The target is a pyridoxamine 5'-phosphate oxidase N-terminal domain-containing protein from Lactobacillales.

Target sequence: MMAKLNQAMKDMIAGELSYISTVDADGNPDVGPKISMRVLDDEHLIYNEMTGGQTQANINNNGKAIVAVANAKALKGFRFGGTAKLYTDGDYFDQAAKWAEGKFPAPKGAGVITIEKIWTLDPGPKAGKIFEE

Starting minibinder sequence: NKYGITNKELIELLETGKKYGLDADEVVNFVLMLLALDYGGDKDFFSAAKEAFKLLDEGEDDKARDLVIKFIKKQ

The two are predicted to dock like this:
């Protein structure tokens, strides 16, 4: 089941540094920032993969990912959970390479997250609650 | 850059990461993408970034860090 981004979520992703969390086969978590994380469409996020690091290894192993964005000053935040896949050719990769042209180093791949669950991180009674499908 | 991180802080991150054994692929990648916010479109930056990623692919972590530190210090 997919979850859909609303405009507030899209604005936060565009304006704030995103962090992606992944997990290896032994259950060890990993988290790192992805400056290129952005909205692909209402149900997908995309980021440019620049290295063969731990994020790539974890995604290739099991595809589990959560992307978090927050603005403490605004008291707003979201988590986007789902399944990630890495593309080293094809349409998604071409889009990632085009996005980087003239502004960022060329990517080795495109990480695409299919959003399945969304949580709010806003303070208050809904903090950490799953949005309804 | 737009996150308020200075070139001095980027050098410190690279040097501290080496000292404490942080994953060079992640640290160097993060620093290069931050530098792209200020130096994107700069020929010398793109050349340095391409070489640094190549060195990381070859497992030459110390060389990759040193190359990026050298680029930052020239600015």
């Amino acid at each position: 089941m997919m979850a859909k981004l609303n405009q507030a979520m899209k604005d936060m992703i565009a304006g704030e540094l995103s962090y992606i969390s992944t997990v290896d086969a032994d259950g060890n978590p990993d988290v790192g920032p992805k400056i290129s994380m952005r909205v692909l469409d209402d149900e997908h996020l995309i980021y440019n993969e620049m290295t063969g690091g731990q994020t790539q290894a974890n995604i290739n192993n099991n595809g589990k990912a959560i992307v978090a964005v927050a603005n403490a000053k605004a008291l707003k935040g979201f988590r986007f959970g789902g399944t990630a896949k890495l593309y080293t050719d094809g349409d998604y990769f071409d889009q990632a390479a085009k996005w980087a042209e003239g502004k960022f180093p060329a990517p080795k791949g495109a990480g695409v997250i299919t959003i399945e669950k969304i949580w709010t991180l806003d303070p208050g009674p809904k903090a950490g609650k799953i949005f309804e499908e | 850059n737009k996150y308020g991180i200075t070139n001095k802080e980027l050098i410190e991150l690279l040097e501290t990461g080496k000292k404490y054994g942080l994953d060079a692929d992640e640290v160097v990648n993060f620093v290069l993408m931050l530098l792209a916010l200020d130096y994107g479109g700069d020929k010398d930056f793109f050349s340095a970034a391409k070489e640094a990623f190549k060195l990381l692919d070859e497992g030459e972590d110390d060389k990759a860090r040193d190359l990026v530190i050298k680029f930052i210090k020239k600015q």

All structures and outcomes here are computed predictions, plausible but not confirmed by measurement.

The first mutant puts tryptophan in place of the binder's loop residue Gly41 and tyrosine in place of Asp57 in helix 3. The starting design has no reliable placement on the target, so neither has known contacts. Would ordering this mutant give me a better predicted binder than I have now?

Result: No, a worse one. Its placement is also uncertain, so contacts cannot explain the decline. The start remains the running best.

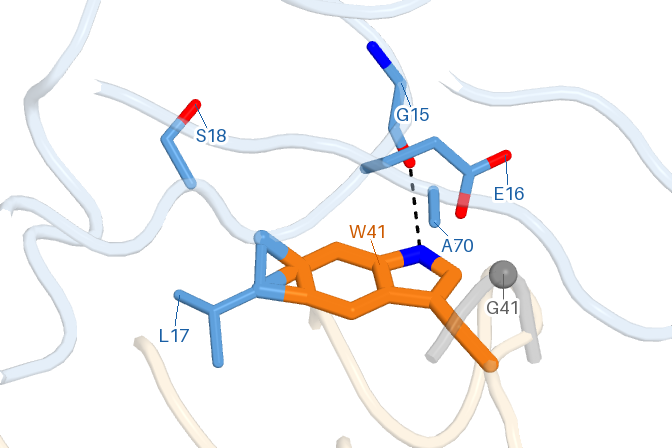
Tryptophan (orange) in place of Gly41 (gray), with the old binder laid onto the new pose and target Gly15, Glu16, Leu17, Ser18 and Ala70 in blue. In every panel, a dashed line is a polar contact in that particular model; the description keeps to bonds found in a majority of the models.

In helix 3 of the same unplaced binder, the next mutant has isoleucine in place of Phe46 and tyrosine in place of Phe53. Can it out-bind the running best in the model?

Result: Yes, it can, and both changes are carried forward. The binder now settles with Tyr53 against target Met50 and Pro105, while Ile46 grazes target Phe104 and Pro105. Aromatic rings suit methionine and proline surfaces, but phenylalanine had a ring too, and neither change can be credited alone.

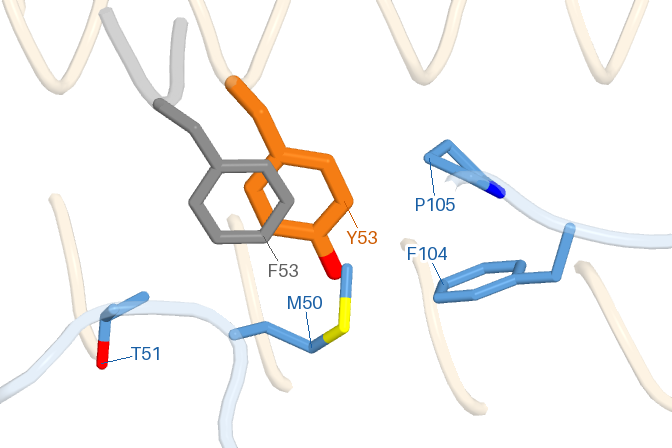
Tyrosine in place of Phe53, with target Met50, Thr51, Phe104 and Pro105.

The binder's loop residue Lys2 brushes target Ala14, and Tyr53 rests on target Met50 and Pro105. Is tyrosine in place of Lys2, with phenylalanine in place of Tyr53, expected to strengthen binding?

Result: No, it probably weakens it greatly. The binder loses its defined position. The hydroxyl of Tyr53 may matter, though the change at position 2 could also be responsible.

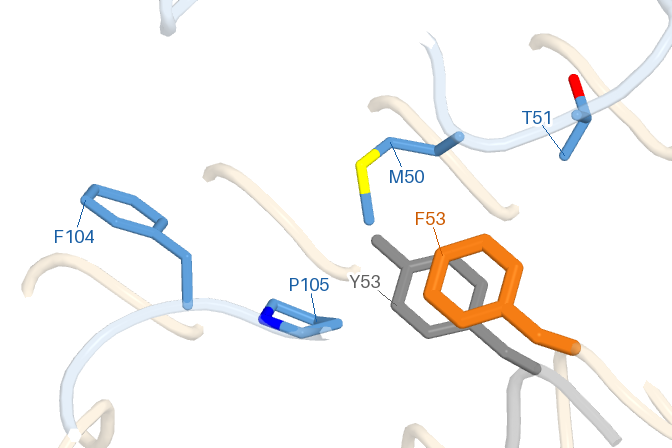
Phenylalanine in place of Tyr53, with target Met50, Thr51, Phe104 and Pro105.

Alanine in place of Tyr53 removes the ring lying on target Met50 and Pro105. What would you expect this to do to the strength of binding, if anything?

Result: Probably weaken it. Ala53 makes no lasting contact. Elsewhere, binder Asn29 reaches target Met50, binder Met33 meets target Pro105, and binder Gly41 forms a backbone hydrogen bond with target Gly102. These gains apparently cannot replace the tyrosine.

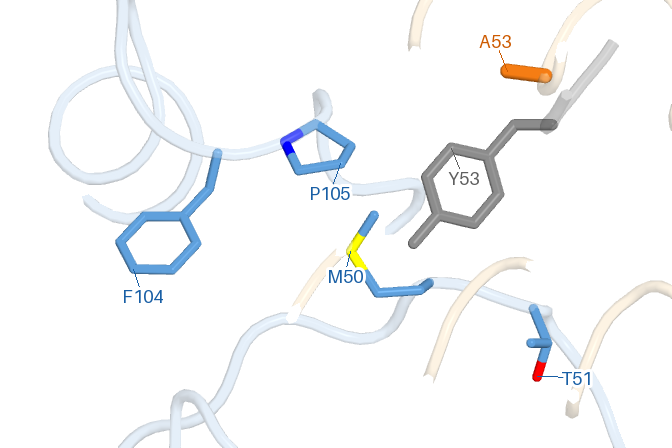
Alanine in place of Tyr53, with target Met50, Thr51, Phe104 and Pro105.

Neither Leu32 in binder helix 2 nor Lys50 in helix 3 touches the target consistently. Is a mutant with glutamine in place of Leu32 and tryptophan in place of Lys50 predicted to bind more strongly?

Result: No, it appears to bind far more weakly, with no dependable arrangement on the target. The old contacts offer no explanation.

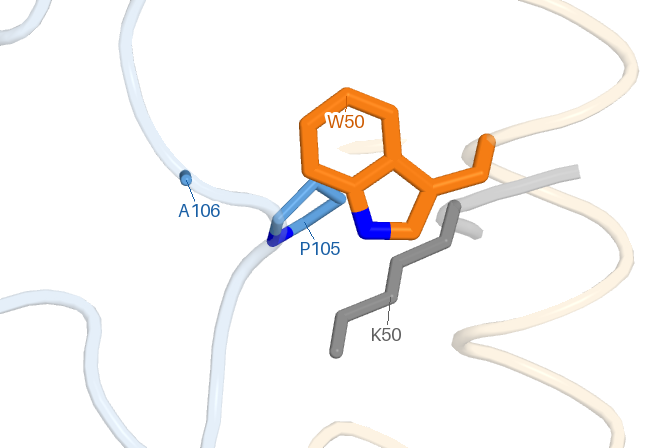
Tryptophan in place of Lys50, with target Pro105 and Ala106.

In binder helix 3, Ala49 sits against target Pro105, while Lys50 has no regular partner. If the running best acquires leucine in place of Ala49 and valine in place of Lys50, which direction would predicted binding move?

Result: Sharply downward, most likely. The model can no longer place the binder. Leucine may crowd the proline, and valine is a poor helix former, so either could contribute.

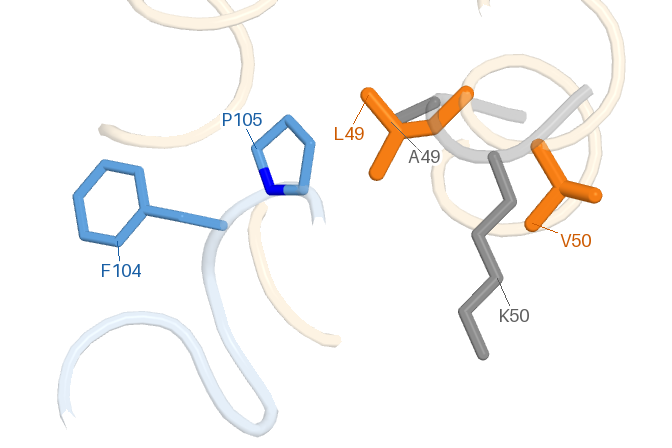
Leucine in place of Ala49 and valine in place of Lys50, with target Phe104 and Pro105.

In binder helix 2, Asp25 has no stable contact, and Phe30 lies against target Pro33 and Ile35. Would ordering asparagine in place of Asp25 and tryptophan in place of Phe30 give me a better predicted binder?

Result: No, a roughly equivalent one, and neither change is kept. Asn25 meets target Thr51 and the larger Trp30 adds target Leu17, but binder Met33 loses target Met50. The gains and the loss may cancel.

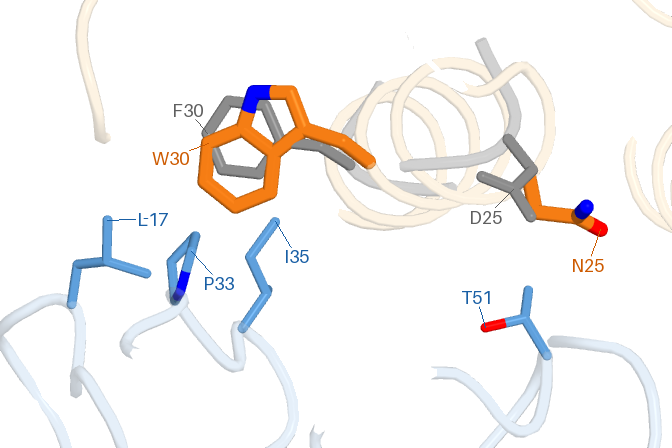
Tryptophan in place of Phe30 and asparagine in place of Asp25, with target Leu17, Pro33, Ile35 and Thr51.

Asn29 in binder helix 2 leans on target Thr51. Can a mutant with arginine in place of Asn29 out-bind the running best in the model?

Result: No, it falls far short and finds no convincing position. A long, charged side chain may fit poorly where compact, neutral asparagine sits.

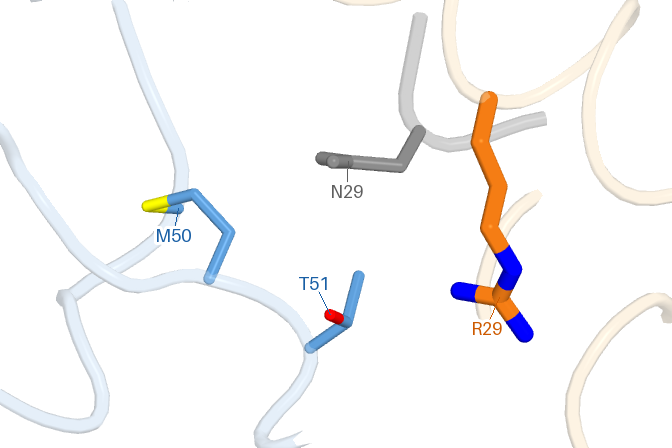
Arginine in place of Asn29, with target Met50 and Thr51.

In the binder's loops, Tyr3 rests on target Leu17 and Gly40 just reaches target Lys103. Is glutamate in place of Tyr3, with serine in place of Gly40, likely to strengthen modelled binding?

Result: No, it probably weakens it severely, and the placement becomes unreliable. Glutamate is a poor partner for leucine, and serine may restrict a turn that glycine allows; the effects are not separated.

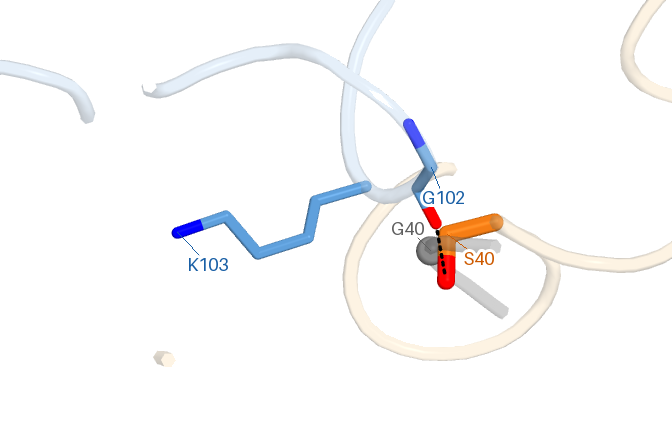
Serine in place of Gly40, with target Gly102 and Lys103.

The binder's loop residue Gly41 skims target Gly102 and Lys103, while Tyr53 covers target Met50 and Pro105. What would you expect arginine in place of Gly41, with phenylalanine in place of Tyr53, to do to binding?

Result: Probably weaken it greatly, leaving no clear binding arrangement. Both mutants restoring Phe53 fare badly, which suggests a role for the hydroxyl, although each carries another change.

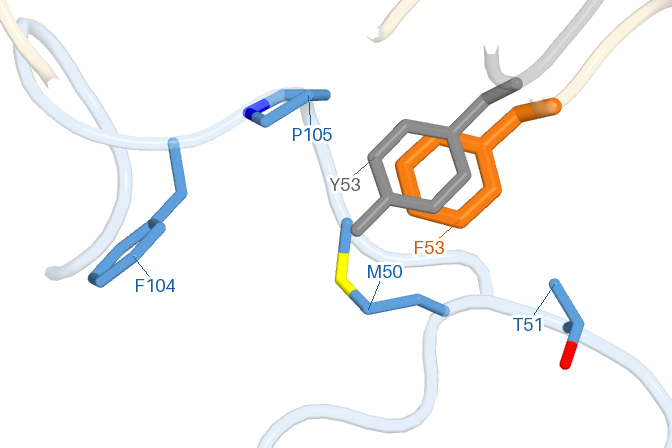
Phenylalanine in place of Tyr53, with target Met50, Thr51, Phe104 and Pro105.

Tryptophan in place of Tyr53 enlarges the ring facing target Met50 and Pro105. Is this mutant predicted to bind more strongly?

Result: No, it appears to bind far more weakly and has no settled position. Even alanine costs less, so aromatic character alone seems insufficient. The site may favor tyrosine's particular shape and polar tip.

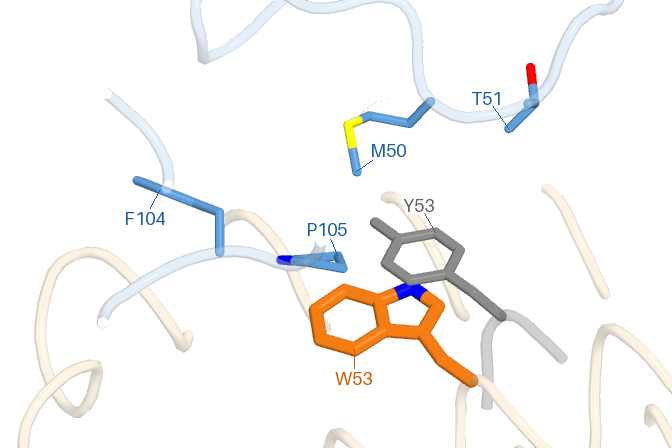
Tryptophan in place of Tyr53, with target Met50, Thr51, Phe104 and Pro105.

Leu32 in binder helix 2 has no persistent target contact. If the running best acquires tyrosine in place of Leu32, which direction would computed binding move?

Result: Downward, most likely, and the placement turns uncertain. Contacts do not explain this, though both replacements tried here are more polar than leucine.

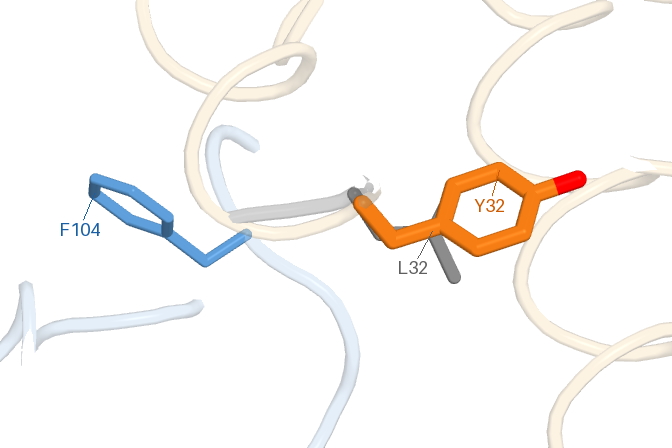
Tyrosine in place of Leu32, with target Phe104.

Leu37 in binder helix 2 presses against target Ile35. Would ordering methionine in place of Leu37 give me a better predicted binder?

Result: Yes, a better one, which becomes the running best. Met37 only grazes target Ile35, but binder Asp25 now meets target Thr51 and binder Asn29 reaches target Met50. Flexible methionine may let the helix seat better along its length.

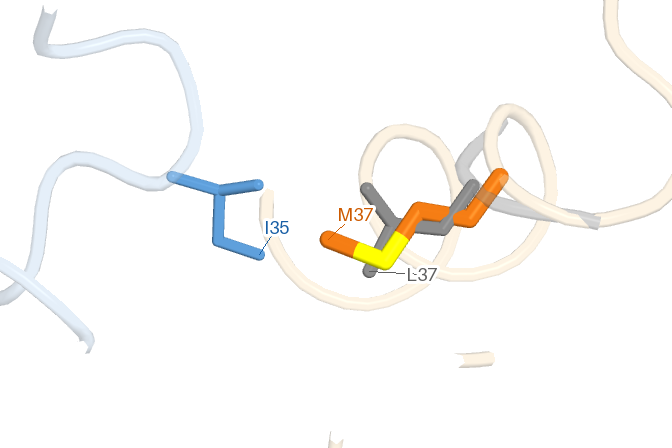
Methionine in place of Leu37, with target Ile35.

The binder's loop residue Tyr3 touches target Leu17, and Met33 in helix 2 contacts target Ile35, Ser36, Met50 and Phe104. With tryptophan in place of Tyr3 and glutamate in place of Met33, can the mutant out-bind the running best in the model?

Result: Yes, it can, and both changes are kept. Trp3 spreads across target Glu16, Leu17 and Ile35, while Glu33 retains only target Ile35 and Phe104. The broader ring may help, or glutamate may pack with its carbon stem while its charge stays in water. This mutant cannot distinguish the two.

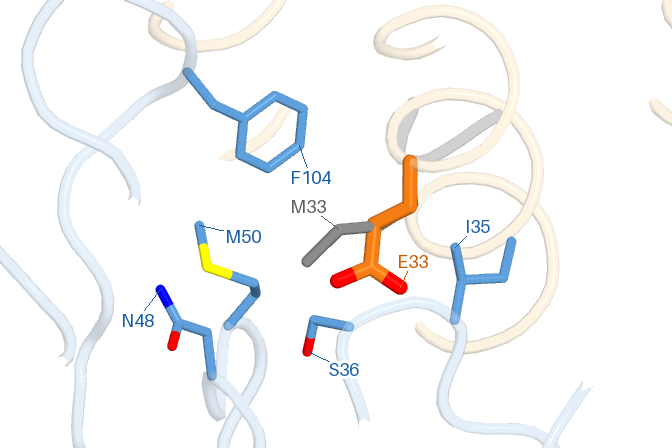
Glutamate in place of Met33, with target Ile35, Ser36, Asn48, Met50 and Phe104.

Binder Glu33 lies against target Ile35 and Phe104, and Lys50 in helix 3 now touches target Pro105. Is methionine in place of Glu33, with phenylalanine in place of Lys50, likely to strengthen predicted binding?

Result: No, it probably weakens it greatly. Met33 keeps those partners and regains target Met50, while Phe50 makes no lasting contact. Every mutant replacing Lys50 has done badly, but always with a second change, so the loss of either charged residue may matter.

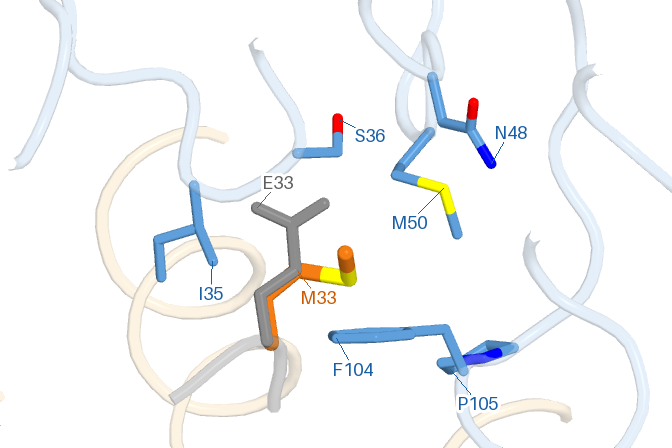
Methionine in place of Glu33, with target Ile35, Ser36, Asn48, Met50, Phe104 and Pro105.

Binder Trp3 covers target Glu16, Leu17 and Ile35, whereas Arg65 in helix 4 has no regular target partner. What would you expect tyrosine in place of both Trp3 and Arg65 to do to binding, if anything?

Result: Probably nothing, and the running best stands. Tyr3 keeps target Glu16 and Leu17 but loses Ile35, and Tyr65 gains no stable contact. This hints that the earlier gain owes more to Glu33 than to Trp3, provided Tyr65 is neutral.

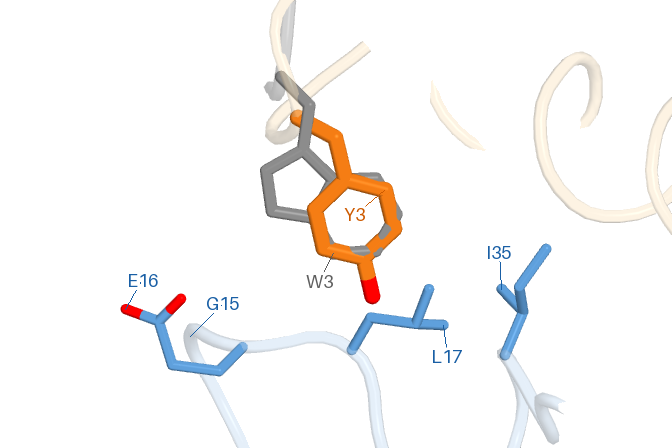
Tyrosine in place of Trp3, with target Gly15, Glu16, Leu17 and Ile35.

Binder Trp3 contacts target Glu16, Leu17 and Ile35, and Tyr53 now spans target Met50, Phe104 and Pro105. Is a mutant with phenylalanine in place of Trp3 and methionine in place of Tyr53 predicted to bind more strongly?

Result: No, it appears to bind far more weakly. Phe3 keeps target Glu16 and Leu17, as the tolerated Tyr3 does, which casts suspicion on Met53. Yet Met53 keeps all of tyrosine's partners, so contacts alone do not explain the drop.

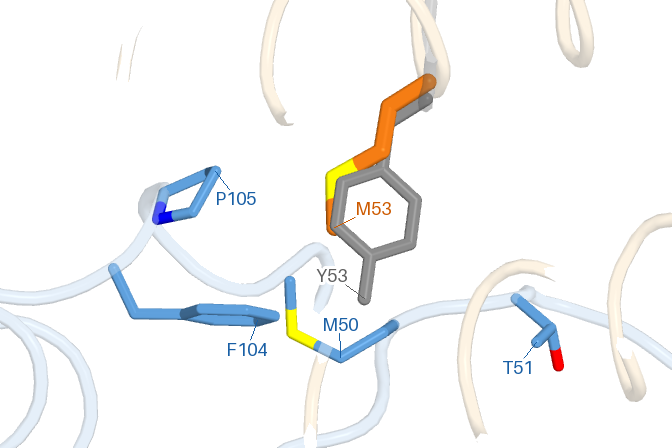
Methionine in place of Tyr53, with target Met50, Thr51, Phe104 and Pro105.

The overall best design carries Trp3, Glu33, Met37, Ile46 and Tyr53. It is predicted to bind far better than the start, with a confidently modelled interface.

Final sequence: NKWGITNKELIELLETGKKYGLDADEVVNFVLELLAMDYGGDKDFISAAKEAYKLLDEGEDDKARDLVIKFIKKQ

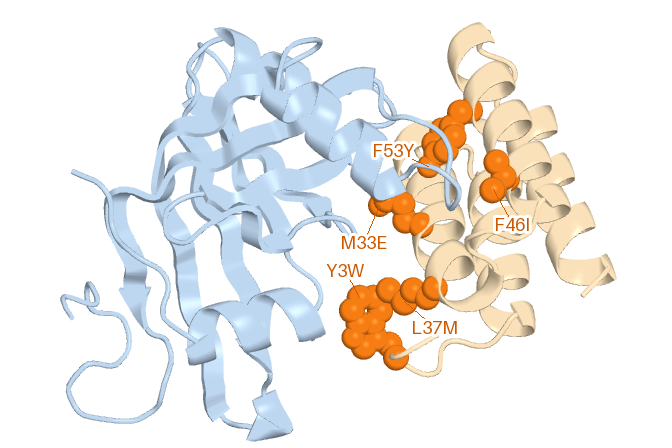
The whole final complex, with the target pale blue, the binder pale orange and side chains that differ from the start as orange spheres.

The predictions favor a binder that covers two largely nonpolar target patches. At target Met50, Phe104 and Pro105, the clearest preference is for tyrosine at binder position 53, accompanied by a small Ala49, Lys50, and nonpolar Leu32, Ala36 and Phe45. At target Leu17, Pro33 and Ile35, they favor aromatic rings at binder positions 3 and 30, with some latitude in size, and flexible methionine at 37. Binder Glu33 spans the patches, while compact Asn29 sits against target Met50 and Thr51.

Polar contacts complete the modelled interface, though none is tested alone: binder Lys2 and Gly41 hydrogen-bond to the backbones of target Ala14 and Lys103, respectively, and binder Asp57 forms a salt bridge with target Lys108.

The predictions argue against replacing binder Tyr53, and against arginine at 29 or tyrosine at 32. Less certainly, since these changes come paired with others, they disfavor enlarging Ala49, putting glutamate at 3, and replacing Lys2, Gly40, Gly41 or Lys50.